The binder covers a strand face and neighboring loops on the CBM39 domain of beta-1,3-glucan-binding protein from Plodia interpunctella. The strands present aromatic and aliphatic side chains alongside charged ones, while the loops are rich in acidic residues and glycines.

Target sequence: YVVPSAKLEAIYPKGLRVSIPDDGFSLFAFHGKLNEEMDGLEAGHWARDITKPKEGRWTFRDRNVKLKLGDKIYFWTYVIKDGLGYRQDNGEWTVTEFVN

Starting minibinder, 94 residues: SFKLILFEILKKLLKKLAKKYGVSDKVLKRAIAFLAFLVRVEDVKNERAVKNIVDQLYKAFKQSAKKAGVKIDEDEVKKEFKKAYEEYIKILNQ

Modelled complex:
């Protein structure tokens, strides 16, 4: 099984939103760092478990972080599907625009 | 609790392997943190889930050792993880 790619969005004037489409999960976990590579599977600056989807997506949101153009987010994600855990490693994303 | 039992079994194994192969304390601490995450989110009473935890932890340890330039005996290390899995399953099924 291949974990769906995460969609990352920088929110104006502040915030980070990370989501994946639902595919029968019971958990979505996001682990990430701002402007610092992940050292293995460490917990990171963001370490959050999402236990319910909304409108067909599993969404983590940090409403307080202020991102700027060129910021990088390094991350890994985890899902539970049919009682088994699956991981996406080596996630990397750069802020190139903002959304509302 | 079964979460604590599984955590301690695998933590003890990680410490043993780190000492045997000279893996740094920093790498060991991160492997233990990942173990803590797996035990927190998985159903440790489900044998398939436990096998998956053990397999993921083995792969993470192998990757960390490779990145650190440490050569491990993969067959021996895999056997140690299998023994830890079997130890826990015996306890779970008592």
């Amino acid at each position: 099984y291949v974990v769906p790619s995460a969609k990352l969005e920088a929110i104006y004037p502040k915030g980070l939103r990370v989501s994946i489409p639902d595919d029968g999960f019971s958990l979505f976990a996001f682990h990430g760092k701002l402007n610092e590579e992940m050292d293995g599977l460490e917990a990171g600056h963001w370490a959050r478990d999402i236990t319910k989807p909304k409108e067909g997506r599993w969404t983590f949101r940090d409403r307080n972080v202020k991102l700027k153009l060129g910021d990088k987010i390094y991350f890994w994600t985890y899902v539970i599907k049919d009682g088994l855990g699956y991981r996406q490693d080596n996630g990397e994303w750069t802020v190139t625009e903002f959304v509302n | 609790s079964f979460k604590l039992i599984l955590f301690e079994i695998l933590k003890k194994l990680l410490k043993k392997l780190a000492k045997k192969y000279g893996v740094s304390d920093k790498v060991l601490k991160r492997a233990i943190a990942f173990l803590a995450f797996l035990v927190r989110v998985e159903d440790v009473k489900n044998e398939r889930a436990v096998k998956n935890i053990v397999d993921q932890l083995y792969k993470a340890f192998k990757q960390s050792a490779k990145k650190a330039g440490v050569k491990i005996d993969e067959d021996e290390v895999k056997k140690e993880f299998k023994k830890a899995y079997e130890e826990y399953i015996k306890i779970l099924n008592q």

The binder meets this surface through helix 2, helix 3 and the loop between them. All structures and binding changes here come from computation rather than measurement. Each candidate is made from, and compared with, the best design so far, called the reference. Substitutions always refer to the binder.

## Candidate 1: N52Q

Binder N52, in helix 3, hydrogen bonds to the backbone of target G85. If the binder carried N52Q, would its predicted binding get stronger?

Result: No, it would stay about the same, and the starting design remains the reference. Glutamine keeps the bond and rests against target L84 and G85. Losses elsewhere, including binder R30's salt bridge to target E42, may offset that packing.

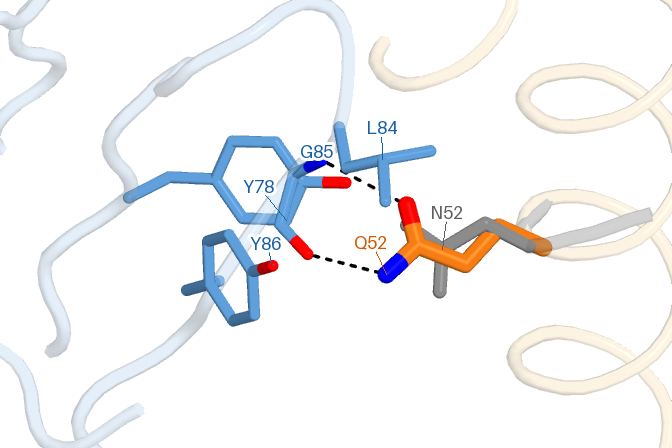
N52Q beside target Y78, L84, G85 and Y86, with the old side chain gray, the new one orange and target residues blue. The close-ups each come from a single predicted structure, whose polar contacts are dashed; some don't hold up in repeat predictions, and the text doesn't count them.

## Candidate 2: R48K

Binder R48, in helix 3, lies against target L84. Does R48K reduce predicted binding?

Result: No, it holds, and the reference stays. Lysine also meets target L84, suggesting that either side chain's hydrocarbon stem can serve.

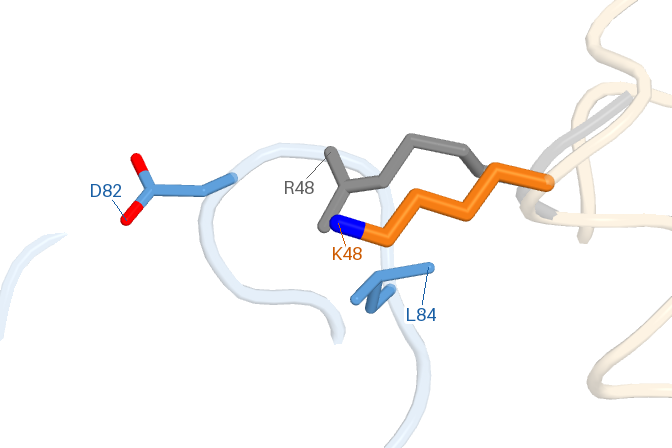
R48K beside target D82 and L84.

## Candidate 3: Q56N/K59E/E80D

Binder Q56, in helix 3, hydrogen bonds to target Y78 and R87 and leans on the tyrosine. Binder K59 (helix 3) and E80 (helix 4) make no lasting target contact. What is the predicted effect of Q56N/K59E/E80D on binding?

Result: Slightly negative, so the reference stands. N56 bonds to target R87 and the G85 backbone but leaves Y78. E59 grazes target R87, and D80 stays uninvolved. This candidate alone cannot show which substitution is responsible.

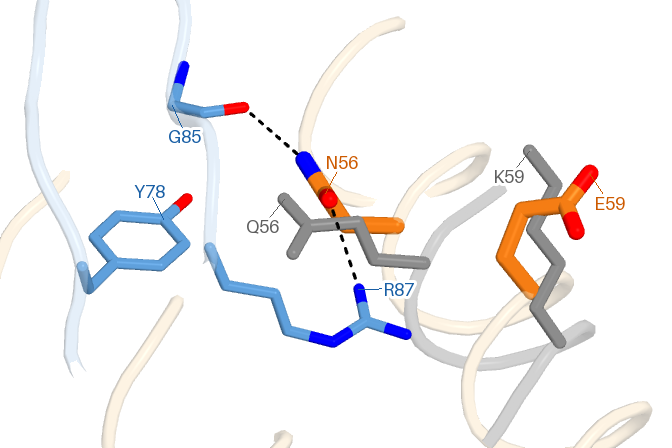
Q56N and K59E with target Y78, G85 and R87.

## Candidate 4: A49S

Binder A49, in helix 3, only brushes target G83 and L84. Would you keep A49S or drop it?

Result: Either way; predicted binding hardly shifts, and the reference retains alanine. The serine hydroxyl bonds to the backbone of target G83, but binder V41 and E42 lose their packing against target Y78, perhaps cancelling the benefit.

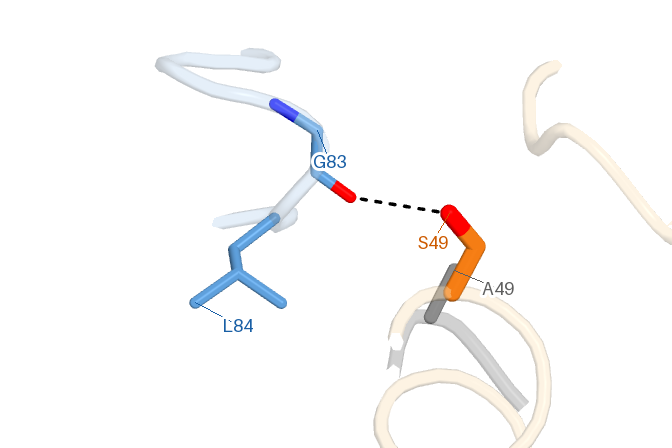
A49S beside target G83 and L84.

## Candidate 5: K59E

Binder K59 has no persistent partner on the target. With K59E alone, would predicted binding get stronger?

Result: Yes, slightly, and this becomes the reference. Glutamate has no persistent partner either, so direct contacts do not explain the gain.

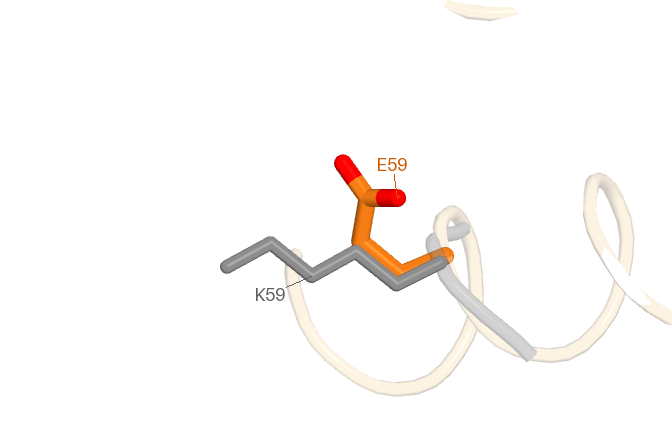
K59E, with no target residue near enough to draw.

## Candidate 6: E42H/A60G/S64F

Binder E42, in the loop, hydrogen bonds to target Y78 and the G85 backbone. In helix 3, binder A60 skims target L41, and binder S64 makes no lasting contact. Does E42H/A60G/S64F reduce predicted binding?

Result: No, it increases it, and all three substitutions enter the reference. H42 keeps the bond to target Y78 and nestles among target Y78, I80 and L84. F64 covers target L41, while G60 has no steady partner. Both new rings plausibly help by burying nonpolar surface, though their contributions cannot be separated.

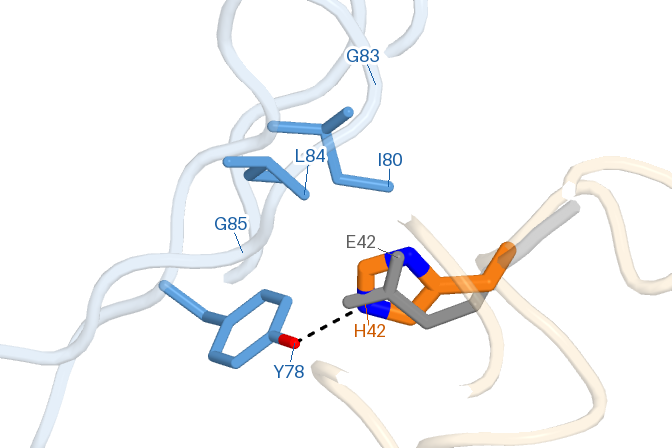
E42H among target Y78, I80, G83, L84 and G85.

## Candidate 7: K26S/V41Q/N52Q

In helix 2, binder K26 forms a salt bridge with target D39, and binder V41 sits against target L27 and I80. Binder N52 meets target L84 and bonds to the G85 backbone. What is the predicted effect of K26S/V41Q/N52Q on binding?

Result: Strongly negative; the reference is unchanged. S26 loses the salt bridge. Q41 still touches target L27 and bonds to target D49, but gives up I80. Q52 behaves as it does alone, where it is neutral. The likely costs are therefore a polar amide in a hydrophobic patch, the lost charge pair, or both.

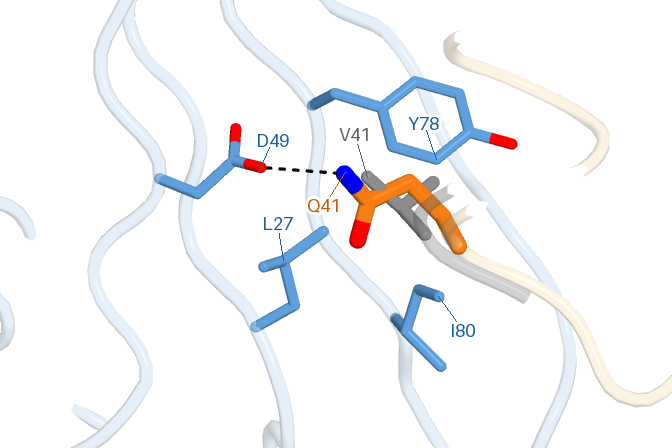
V41Q with target L27, D49, Y78 and I80.

## Candidate 8: Q56N

Binder Q56 still lies against target Y78 and bonds to target Y78 and R87. Would you keep Q56N on its own or drop it?

Result: Keep it; predicted binding improves, making this the reference. Asparagine retains both partners and also bonds to the backbone of target G85, while binder H42 gains a bond to the backbone of target G83. The shorter amide seems to fit this setting better. Candidate 3 carries the same substitution with different companions, so context may matter.

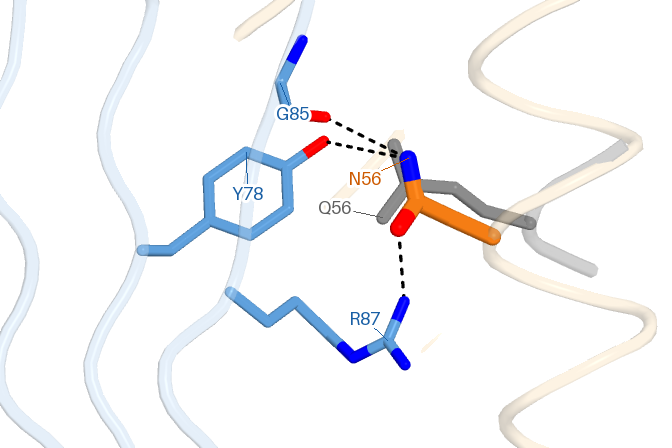
Q56N beside target Y78, G85 and R87.

## Candidate 9: A49L

Binder A49 makes only glancing contact with target G83 and L84. If the binder carried A49L, would its predicted binding get stronger?

Result: No, it would stay about the same, so the reference stands. Leucine settles against both residues, but binder R48 leaves target L84 and binder N56 loses its bond to target Y78. The added bulk may simply trade one contact for another.

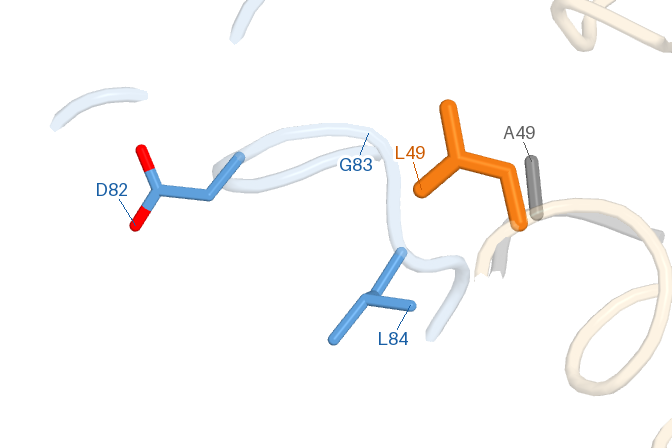
A49L beside target D82, G83 and L84.

## Candidate 10: D25E

Binder D25, in helix 2, has no sustained contact with the target. Does D25E reduce predicted binding?

Result: No, it holds, and the reference stays. Glutamate preserves the charge and likewise finds no partner, which probably explains the indifference.

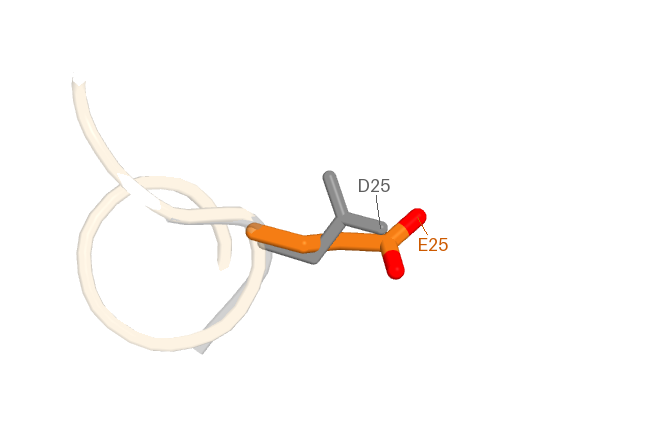
D25E, with no target residue close enough to show.

## Candidate 11: F37M/K45R/N56H

Binder F37, in helix 2, rests on target A29, W76 and Y78. Binder K45, in the loop, has no regular partner, and binder N56 bonds to target Y78, R87 and the G85 backbone. What is the predicted effect of F37M/K45R/N56H on binding?

Result: Negative. The reference stays. M37 keeps target W76 and Y78 but loses A29, and R45 remains unengaged. H56 exchanges the bond to target Y78 for packing, while binder H42 loses its bond to target G83. Losing the ring at 37 or adding bulk at 56 could each contribute.

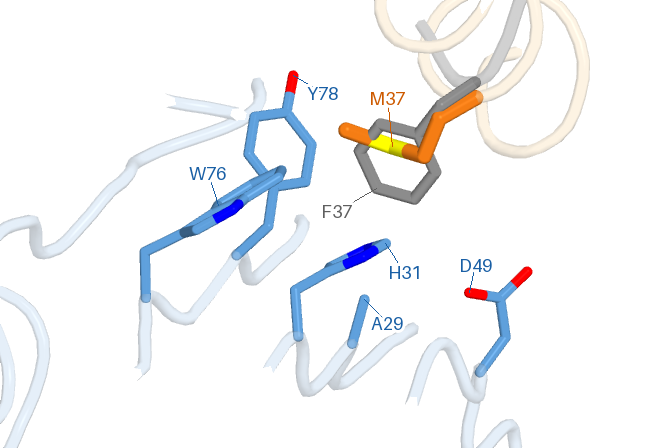
F37M with target A29, H31, D49, W76 and Y78.

## Candidate 12: F37D/N56H/F64M

Binder F37 covers target A29, W76 and Y78, binder N56 bonds to target Y78, G85 and R87, and binder F64 lies on target G40 and L41. Would you keep F37D/N56H/F64M or drop it?

Result: Drop it; predicted binding suffers greatly. D37 only grazes target H31, A43 and W76, and M64 scarcely reaches target L41. H56 makes the same contacts as in candidate 11. The larger loss probably reflects missing packing at 37 and 64, and aspartate may also be repelled by target D49.

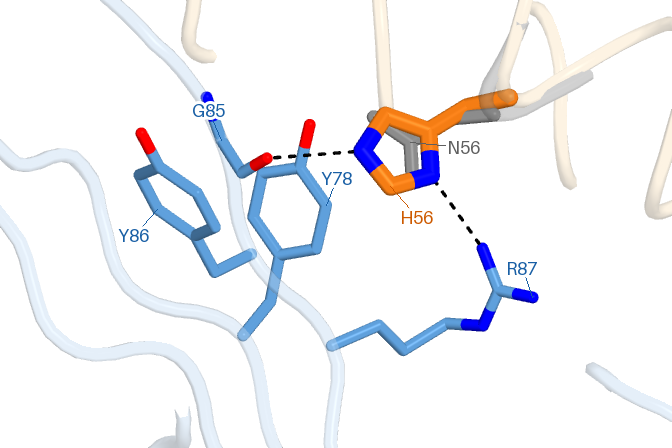
N56H beside target Y78, G85, Y86 and R87.

## Candidate 13: R48W

Binder R48 leans on target L84. Would R48W strengthen predicted binding?

Result: No, it would stay about the same, and the reference keeps arginine. Tryptophan hardly touches target L84, while binder K67 gains a salt bridge to target D39. Together with R48K, this suggests that position 48 is tolerant.

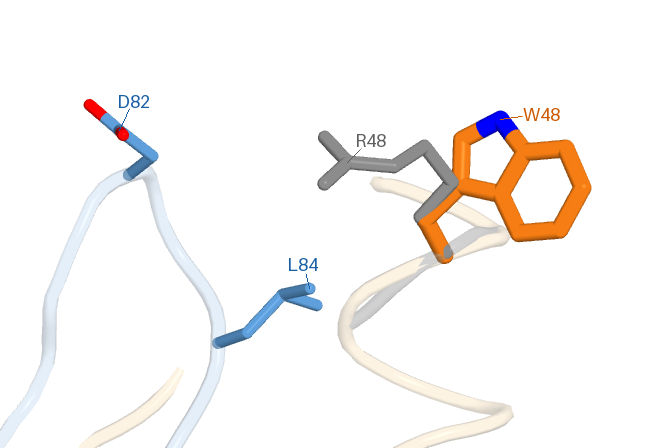
R48W beside target D82 and L84.

## Candidate 14: F37Y

The ring of binder F37 contacts target A29, W76 and Y78. Does F37Y reduce predicted binding?

Result: No, it holds, leaving the reference unchanged. Tyrosine hydrogen bonds to target D49 and stays against Y78, but lets go of A29 and W76. The polar gain appears to balance the lost packing.

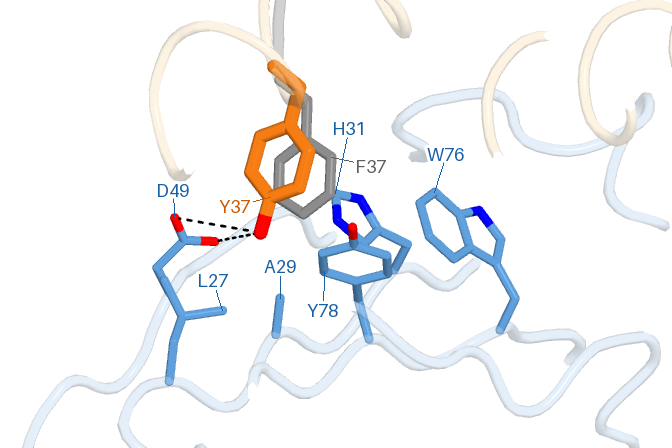
F37Y among target L27, A29, H31, D49, W76 and Y78.

## Candidate 15: R30K/F37K/A49V

Binder R30, in helix 2, forms salt bridges with target D39 and E42 but sits near the like charge of target K33. Binder F37 rests on target A29, W76 and Y78, and binder A49 brushes target G83 and L84. What is the predicted effect of R30K/F37K/A49V on binding?

Result: Slightly positive, and this becomes the reference. K30 keeps both salt bridges, and V49 fits against target G83. K37 lies along target H31 and W76, hydrogen bonds to H31 and pairs with target D49. Lysine may replace the ring by combining a nonpolar stem with a complementary charge, but no single substitution can take the credit.

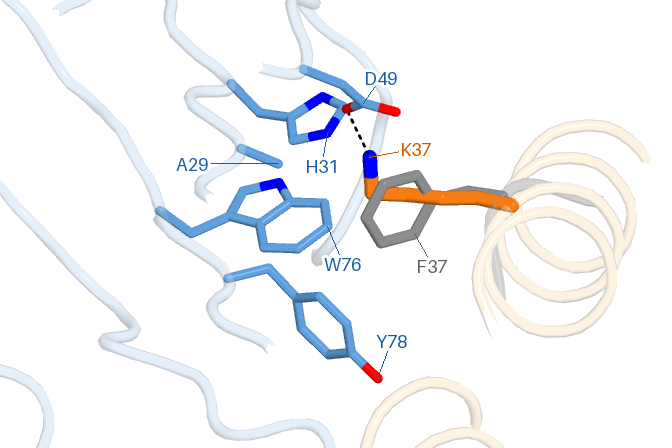
F37K with target A29, H31, D49, W76 and Y78.

## Candidate 16: H42M/N52Y/K67W

Binder H42 sits among target Y78, I80 and L84, bonding to Y78 and the G83 backbone. Binder N52 touches target L84 and bonds to the G85 backbone. Binder K67, in helix 3, forms a salt bridge with target E37. Would you keep H42M/N52Y/K67W or drop it?

Result: Drop it; predicted binding falls sharply. The binder cannot be placed reliably on the target, so its new contacts are unknown. Replacing several polar anchors at once is a plausible cause.

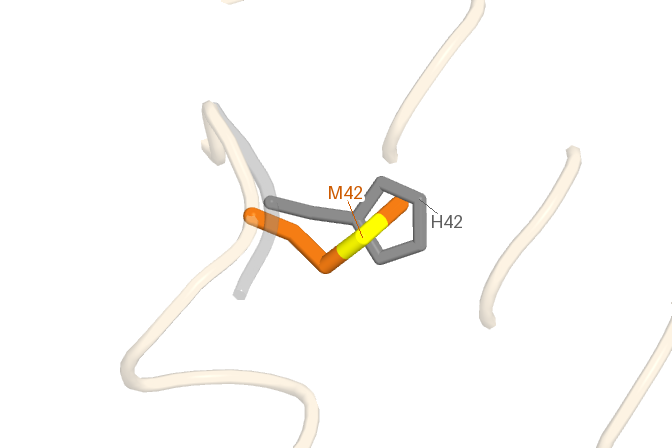
H42M, with the old binder overlaid on the new pose and no target residue near enough to draw.

The best design overall is candidate 15, which carries R30K/F37K/E42H/A49V/Q56N/K59E/A60G/S64F. It is predicted to bind far better than the starting design, and its interface is modelled with confidence.

Final sequence: SFKLILFEILKKLLKKLAKKYGVSDKVLKKAIAFLAKLVRVHDVKNERVVKNIVDNLYEGFKQFAKKAGVKIDEDEVKKEFKKAYEEYIKILNQ

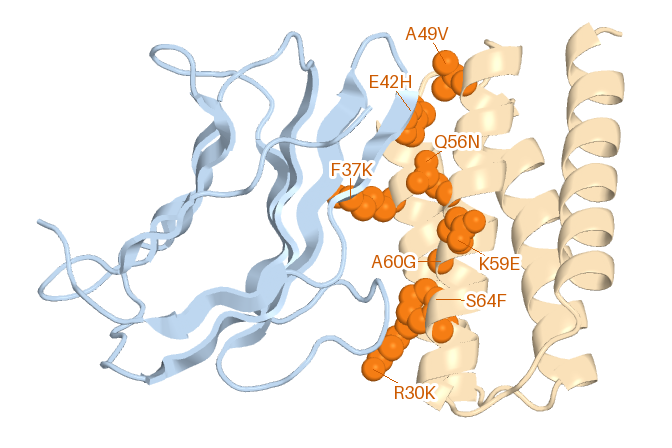
The final complex, with the target pale blue, the binder pale orange and side chains that differ from the start as orange spheres.

The predictions favor a binder that covers the target's exposed nonpolar side chains. Binder F34, L38 and V41 do this across target L41, W76, Y78, L27 and I80. Histidine at 42, which combines packing with hydrogen bonds, and phenylalanine at 64, over the target loop around L41, belong to a favored combination, though neither is tested alone.

Around this core, the predictions favor amides at binder 52 and 56 that bond to the backbone of target G85, with asparagine preferred at 56 in the later setting. Positive side chains at binder 30, 37, 40 and 67 complement the target's acidic residues. Position 37 accepts an aromatic ring or a lysine that reaches target D49, while the single substitutions at binder 25, 48 and 49 change little.

The predictions argue against combinations that put a polar residue at binder 41, an acid at 37, histidine at 56 or methionine at 64, or that replace the polar anchors at 42, 52 and 67 together. Each of these warnings rests on grouped substitutions, so the individual costs remain uncertain.